Student: How can a small helical binder grip a site where greasy side chains lie among charged ones, so that covering one kind risks cutting the other off from water? The target is an FCD domain-containing protein from Rhodobacterales.

The target sequence is: MTHVPNRGPIVAEMSWEDARQIYDIRLKLETDAAMACARNMTPELAQRLKEALAELQRAGHDQAPGALFKAATRFYALIFEGARHNIAWEIVQRLNGRISRLRVLTLTSDERDMQGPEHMQAICNAITNSDSEAALAAVKAHLIEVKTIARHLLPGNAKE

The starting binder is: SIEEELRRLRERFLREARDIFEWFKEMKDNYSDDDDSDELAKYYFDVLEVIYESFLKKARRVIEEDEEQ

Tutor: It has to match the surface patch by patch. Here two binder helices lie against a mostly helical site, the first near the target's Asp62 to Thr73 and the second reaching Gly97 to Leu105. All the structures and binding changes we discuss are computed, with no measurement to confirm them.

Student: If the binder carried K58R, would it be predicted to beat the starting design?

Tutor: Probably not; it would fall short. Lys58, in the second helix, only grazes the target's Gln63, and with arginine the binder has no reliable placement. The charge is unchanged, and so faint a contact does not explain the loss.

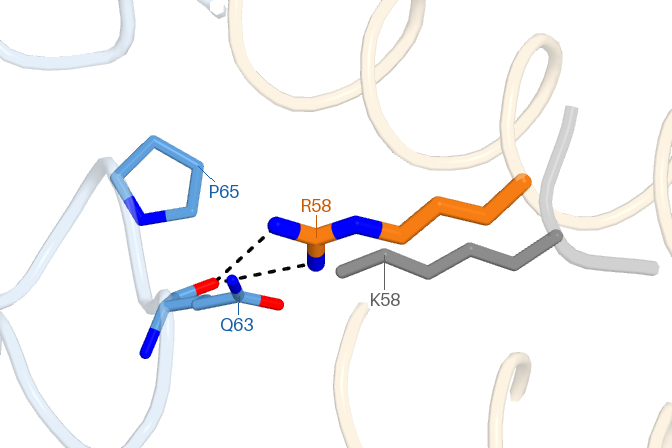
K58R is shown near the target's Gln63 and Pro65, with the old side chain gray, the new one orange and target residues blue. Dashes in these pictures mark polar contacts in a single prediction; only those that persist from model to model count as bonds in the text.

Student: Is predicted binding impaired by E16K?

Tutor: Yes, it is impaired. Glu16, in the first helix, rests against the target's Ala64, Pro65 and Gly66 and hydrogen-bonds to the backbone of Gly66 and Ala67. A target helix begins there, and the free NH groups at a helix start suit a negative charge. Lysine presumably cannot satisfy them, and the binder's position becomes uncertain.

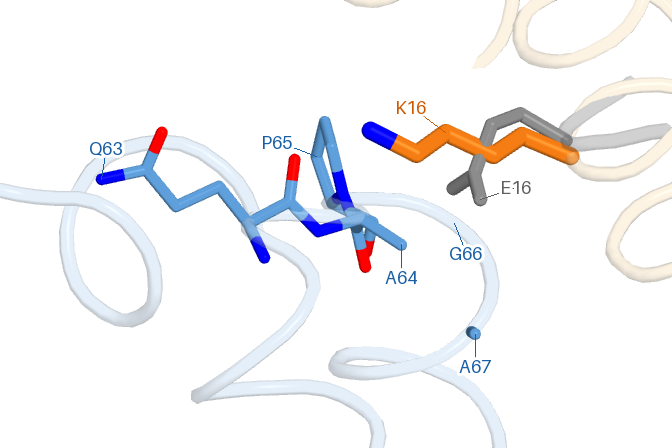
E16K is laid onto the earlier pose beside the target's Gln63 to Ala67.

Student: Is D33P bad news for binding?

Tutor: No, the prediction is neutral. Position 33 lies in the binder's loop, where neither aspartate nor proline keeps steady contact with the target. The loop seems to accept a stiffer backbone, but we keep the starting design.

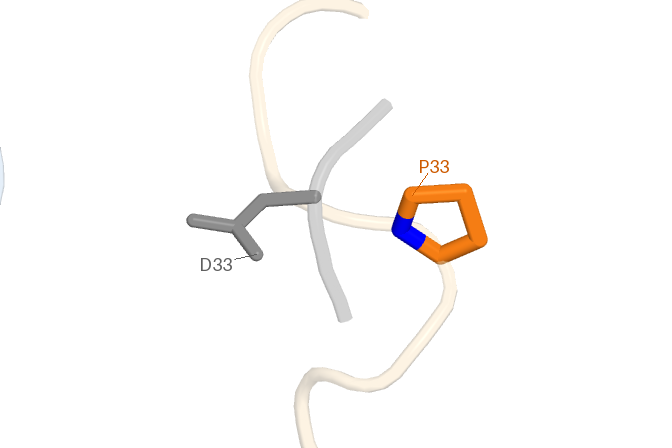
D33P is shown with the old binder laid onto the new pose and no target residue close enough to draw.

Student: Would one expect F24L to bind less well than the best design so far?

Tutor: No, comparable binding is expected. Phe24, in the first helix, just brushes the target's Ser100, and leucine makes no lasting contact. The binder shifts: its Lys42 gains hydrogen bonds to Ser100 and the Gly97 backbone, and its Tyr43 to the Gln93 backbone, while its Ile20 leaves the target's Phe69. These changes may cancel out.

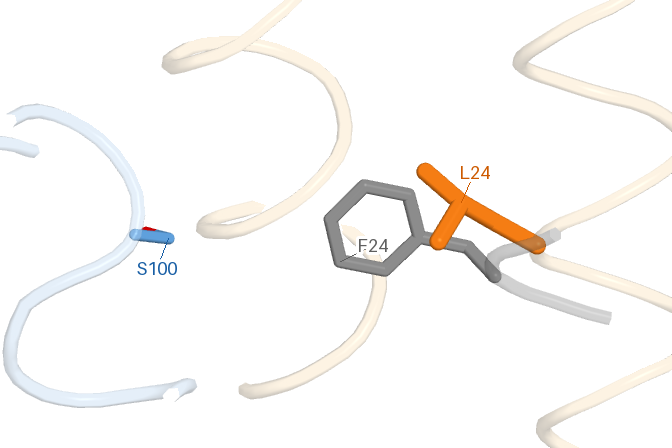
F24L is shown near the target's Ser100.

Student: Does V50Q raise, lower or preserve binding?

Tutor: It lowers predicted binding sharply. Val50, in the second helix, nestles against the target's Val104 and Leu105, and the glutamine variant finds no dependable binding arrangement. A longer, polar side chain probably suits this greasy patch poorly, giving up water without finding hydrogen-bond partners.

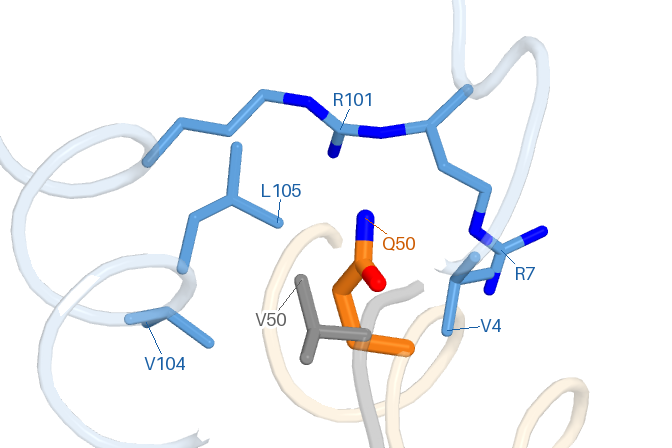
V50Q is shown with nearby target residues, including Arg101, Val104 and Leu105.

Student: Would an E16L variant be predicted to beat the best design so far?

Tutor: Probably not; it would fall far short, with no clear way of sitting on the target. Leucine might cover Ala64 and Pro65 as glutamate does, but it cannot hydrogen-bond to the target's backbone. That suggests the polar tip of Glu16 matters.

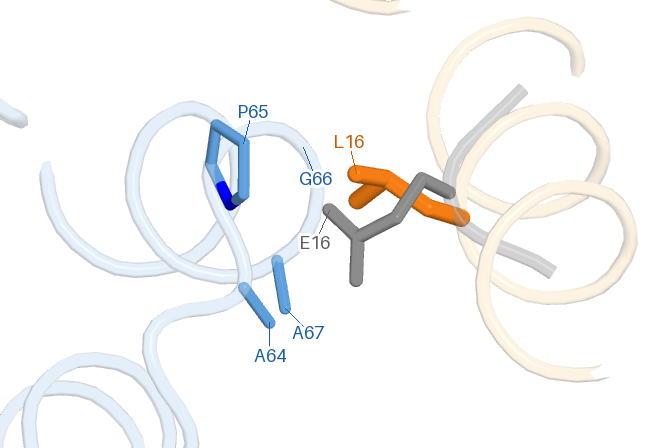
E16L is laid onto the earlier pose beside the target's Ala64 to Ala67.

Student: Does D46N impair binding?

Tutor: No, it is predicted to be preserved. Asp46, in the second helix, lightly touches the target's Ser100 and Arg101. Asparagine hydrogen-bonds to Ser100 and leans on Arg101, while the binder's Ile20 loses contact with Phe69. The negative charge seems dispensable in this design, but the variant gains nothing overall and is set aside.

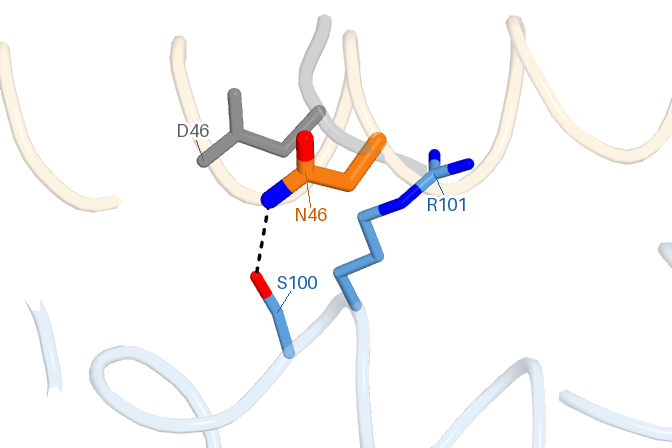
D46N is shown beside the target's Ser100 and Arg101.

Student: Is E16Q bad news, then?

Tutor: Yes, modelled binding suffers, and the binder's placement is again in doubt. Glutamine has glutamate's reach and can accept hydrogen bonds, but it is neutral. I infer that the charge strengthens the hold on the backbone of the target's Gly66 and Ala67.

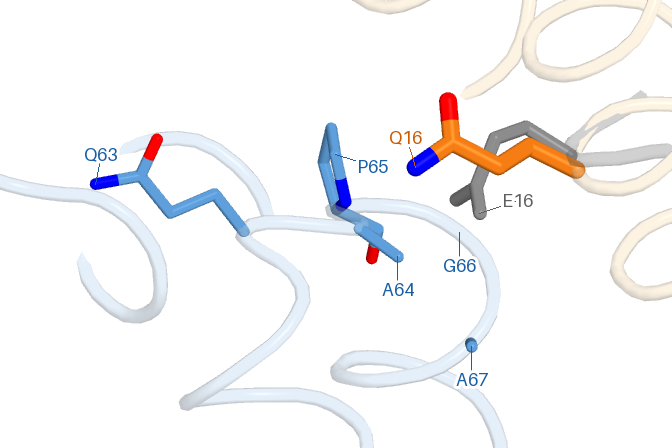
E16Q is laid onto the earlier pose beside the target's Gln63 to Ala67.

Student: Would one anticipate weaker binding with I20F?

Tutor: No, the predictions are about level. Ile20, in the first helix, lies against the target's Gly66 and Phe69, whereas phenylalanine only skims them. The binder moves, and its Tyr43 loses contact with Gly97. A larger hydrophobic group appears tolerable without being useful, so the starting design remains our reference.

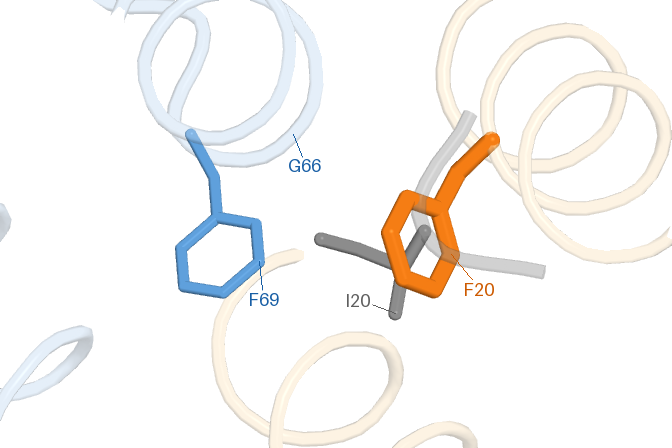
I20F is shown beside the target's Gly66 and Phe69.

Student: Does W23L raise, lower or preserve binding?

Tutor: It raises it, according to the prediction. Trp23, in the first helix, covers the target's Phe69, Lys70 and Thr73 and hydrogen-bonds to Thr73. Leucine touches the same residues without that bond, and the binder shifts. Perhaps the smaller side chain lets the helix settle more comfortably, though the contacts alone do not show why. This becomes the best design so far, and we build on it.

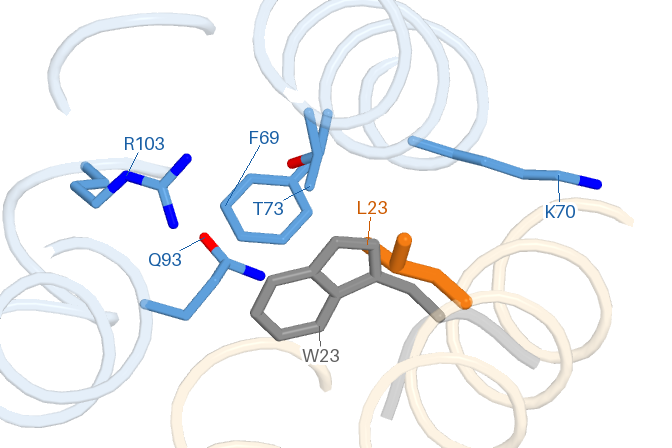
W23L is shown with nearby target residues, including Phe69, Lys70 and Thr73.

Student: With E16D added, would the variant beat that design?

Tutor: Probably not; it is predicted to fall short. Aspartate loses glutamate's contacts with Ala64 to Ala67 and instead hydrogen-bonds to the target's Gln21, outside the original site. It keeps the charge but is one carbon shorter, so this position seems to need reach as well.

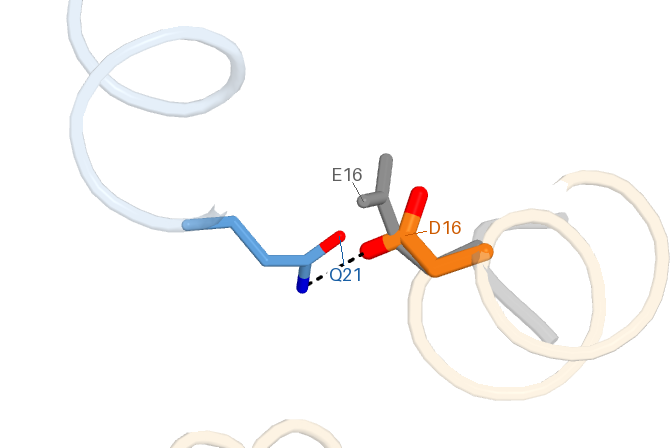
E16D is shown near the target's Gln21, with the old binder laid onto the new pose.

Student: Is binding impaired by V50F?

Tutor: Yes, severely, in the prediction. Val50 now sits against the target's Arg101 as well as Val104 and Leu105, and with phenylalanine no trustworthy complex emerges. The ring is hydrophobic but probably too bulky. Together with the glutamine result, this suggests room for only a compact side chain.

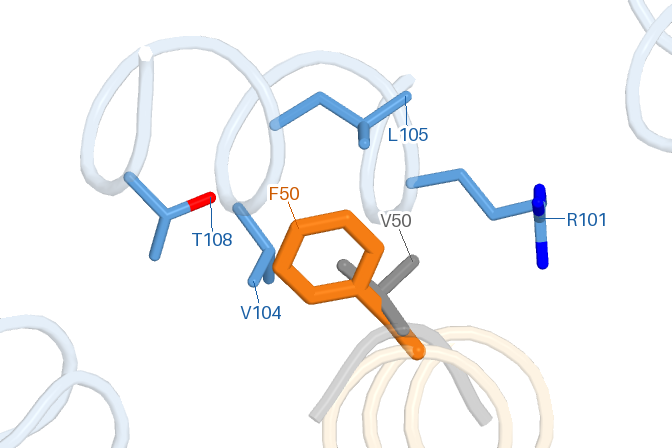
V50F is laid onto the earlier pose near the target's Arg101, Val104, Leu105 and Thr108.

Student: Does F24P spell trouble for binding?

Tutor: Yes, predicted binding drops steeply, and the binder has no convincing position. Phe24 makes only glancing contact with the target's Phe69 here, and leucine was tolerated earlier, so losing the ring is an unlikely cause. Proline lacks the backbone NH that a helix needs and probably distorts the binder's first helix.

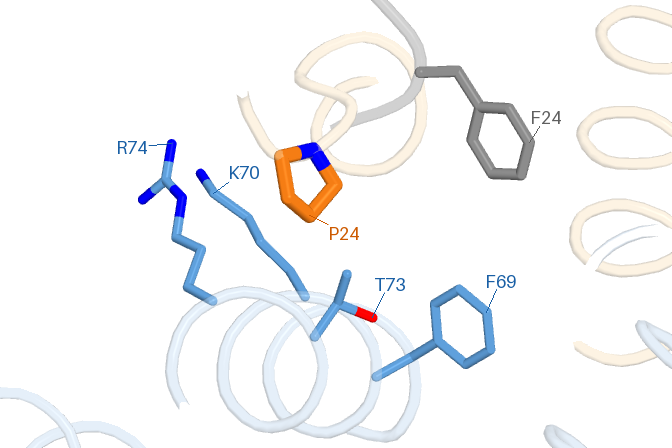
F24P is laid onto the earlier pose near the target's Phe69, Lys70, Thr73 and Arg74.

Student: Would one expect I20N to bind less well than the best design so far?

Tutor: Yes, weaker binding is expected. Asparagine replaces isoleucine's nonpolar contact with the target's Gly66 and Phe69, and the docking becomes uncertain. Since phenylalanine was tolerated, hydrophobic character probably matters more here than exact shape.

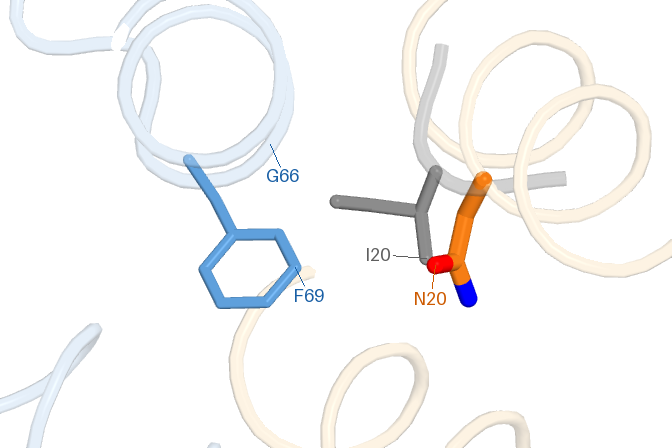
I20N is shown beside the target's Gly66 and Phe69.

Student: Does F55Y raise, lower or preserve binding?

Tutor: It raises predicted binding greatly. Phe55, in the second helix, has no steady target contact, whereas tyrosine rests on the target's Pro65. The binder shifts, bringing its Tyr43 against Arg98, its Ile51 against Gly66 and its Lys58 into a hydrogen bond with the Gln63 backbone. Aromatic rings pair well with proline, and the gain may come from this wider reseating, though the added hydroxyl's role is unclear. We carry F55Y forward alongside W23L.

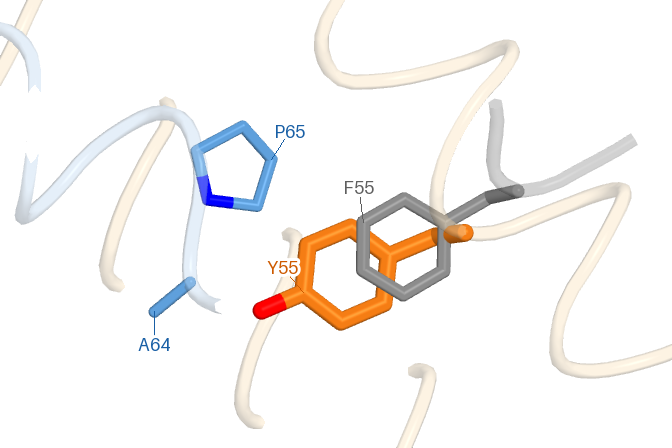
F55Y is shown beside the target's Ala64 and Pro65.

Student: Would adding I51L be predicted to beat the best design so far?

Tutor: Probably not; it would fall well short. Ile51, in the second helix, contacts the target's Pro65 and Gly66, and leucine also reaches Val104. The binder shifts, its Glu22 forming a salt bridge with Lys70 and its Leu23 touching that lysine. However, its Phe24 leaves Phe69, Tyr31 leaves Arg94 and Tyr55 leaves Pro65. Moving the side chain's branch point apparently unsettles the wider fit.

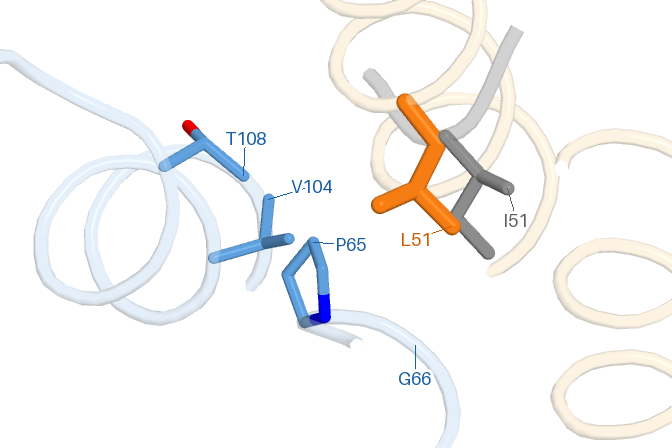
I51L is shown near the target's Pro65, Gly66, Val104 and Thr108.

Student: Which design comes out best overall?

Tutor: The W23L/F55Y variant, which has a confidently modelled interface and is predicted to bind far better than the start.

Its sequence is: SIEEELRRLRERFLREARDIFELFKEMKDNYSDDDDSDELAKYYFDVLEVIYESYLKKARRVIEEDEEQ

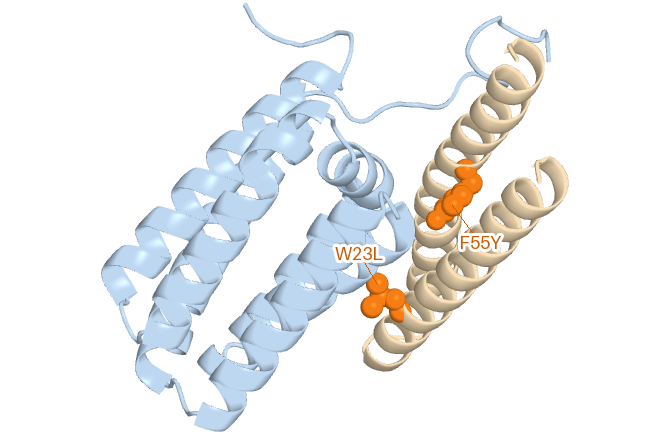
The final complex shows the target in pale blue and the binder in pale orange, with side chains that differ from the start as orange spheres.

Student: So what does this target want from a binder?

Tutor: The predictions favor glutamate at binder position 16, with both the charge and the reach to meet the target's backbone at Gly66. They favor a hydrophobic residue at 20 and leucine over tryptophan at 23, both against the target's Phe69. In the second helix, they favor compact valine at 50 against Val104 and Leu105, and isoleucine at 51 and tyrosine at 55 around Pro65. Lysine is preferred to arginine at 58.

Around this core, the final model has salt bridges from the binder's Asp19 to the target's Lys70, from Asp36 to Arg94, and from Asp46 and Glu49 to Arg101, though none is shown to be essential. The predictions argue against replacing Glu16, putting polar amides at 20 or 50, adding bulk at 50, swapping Ile51 for leucine, or placing proline within the first helix.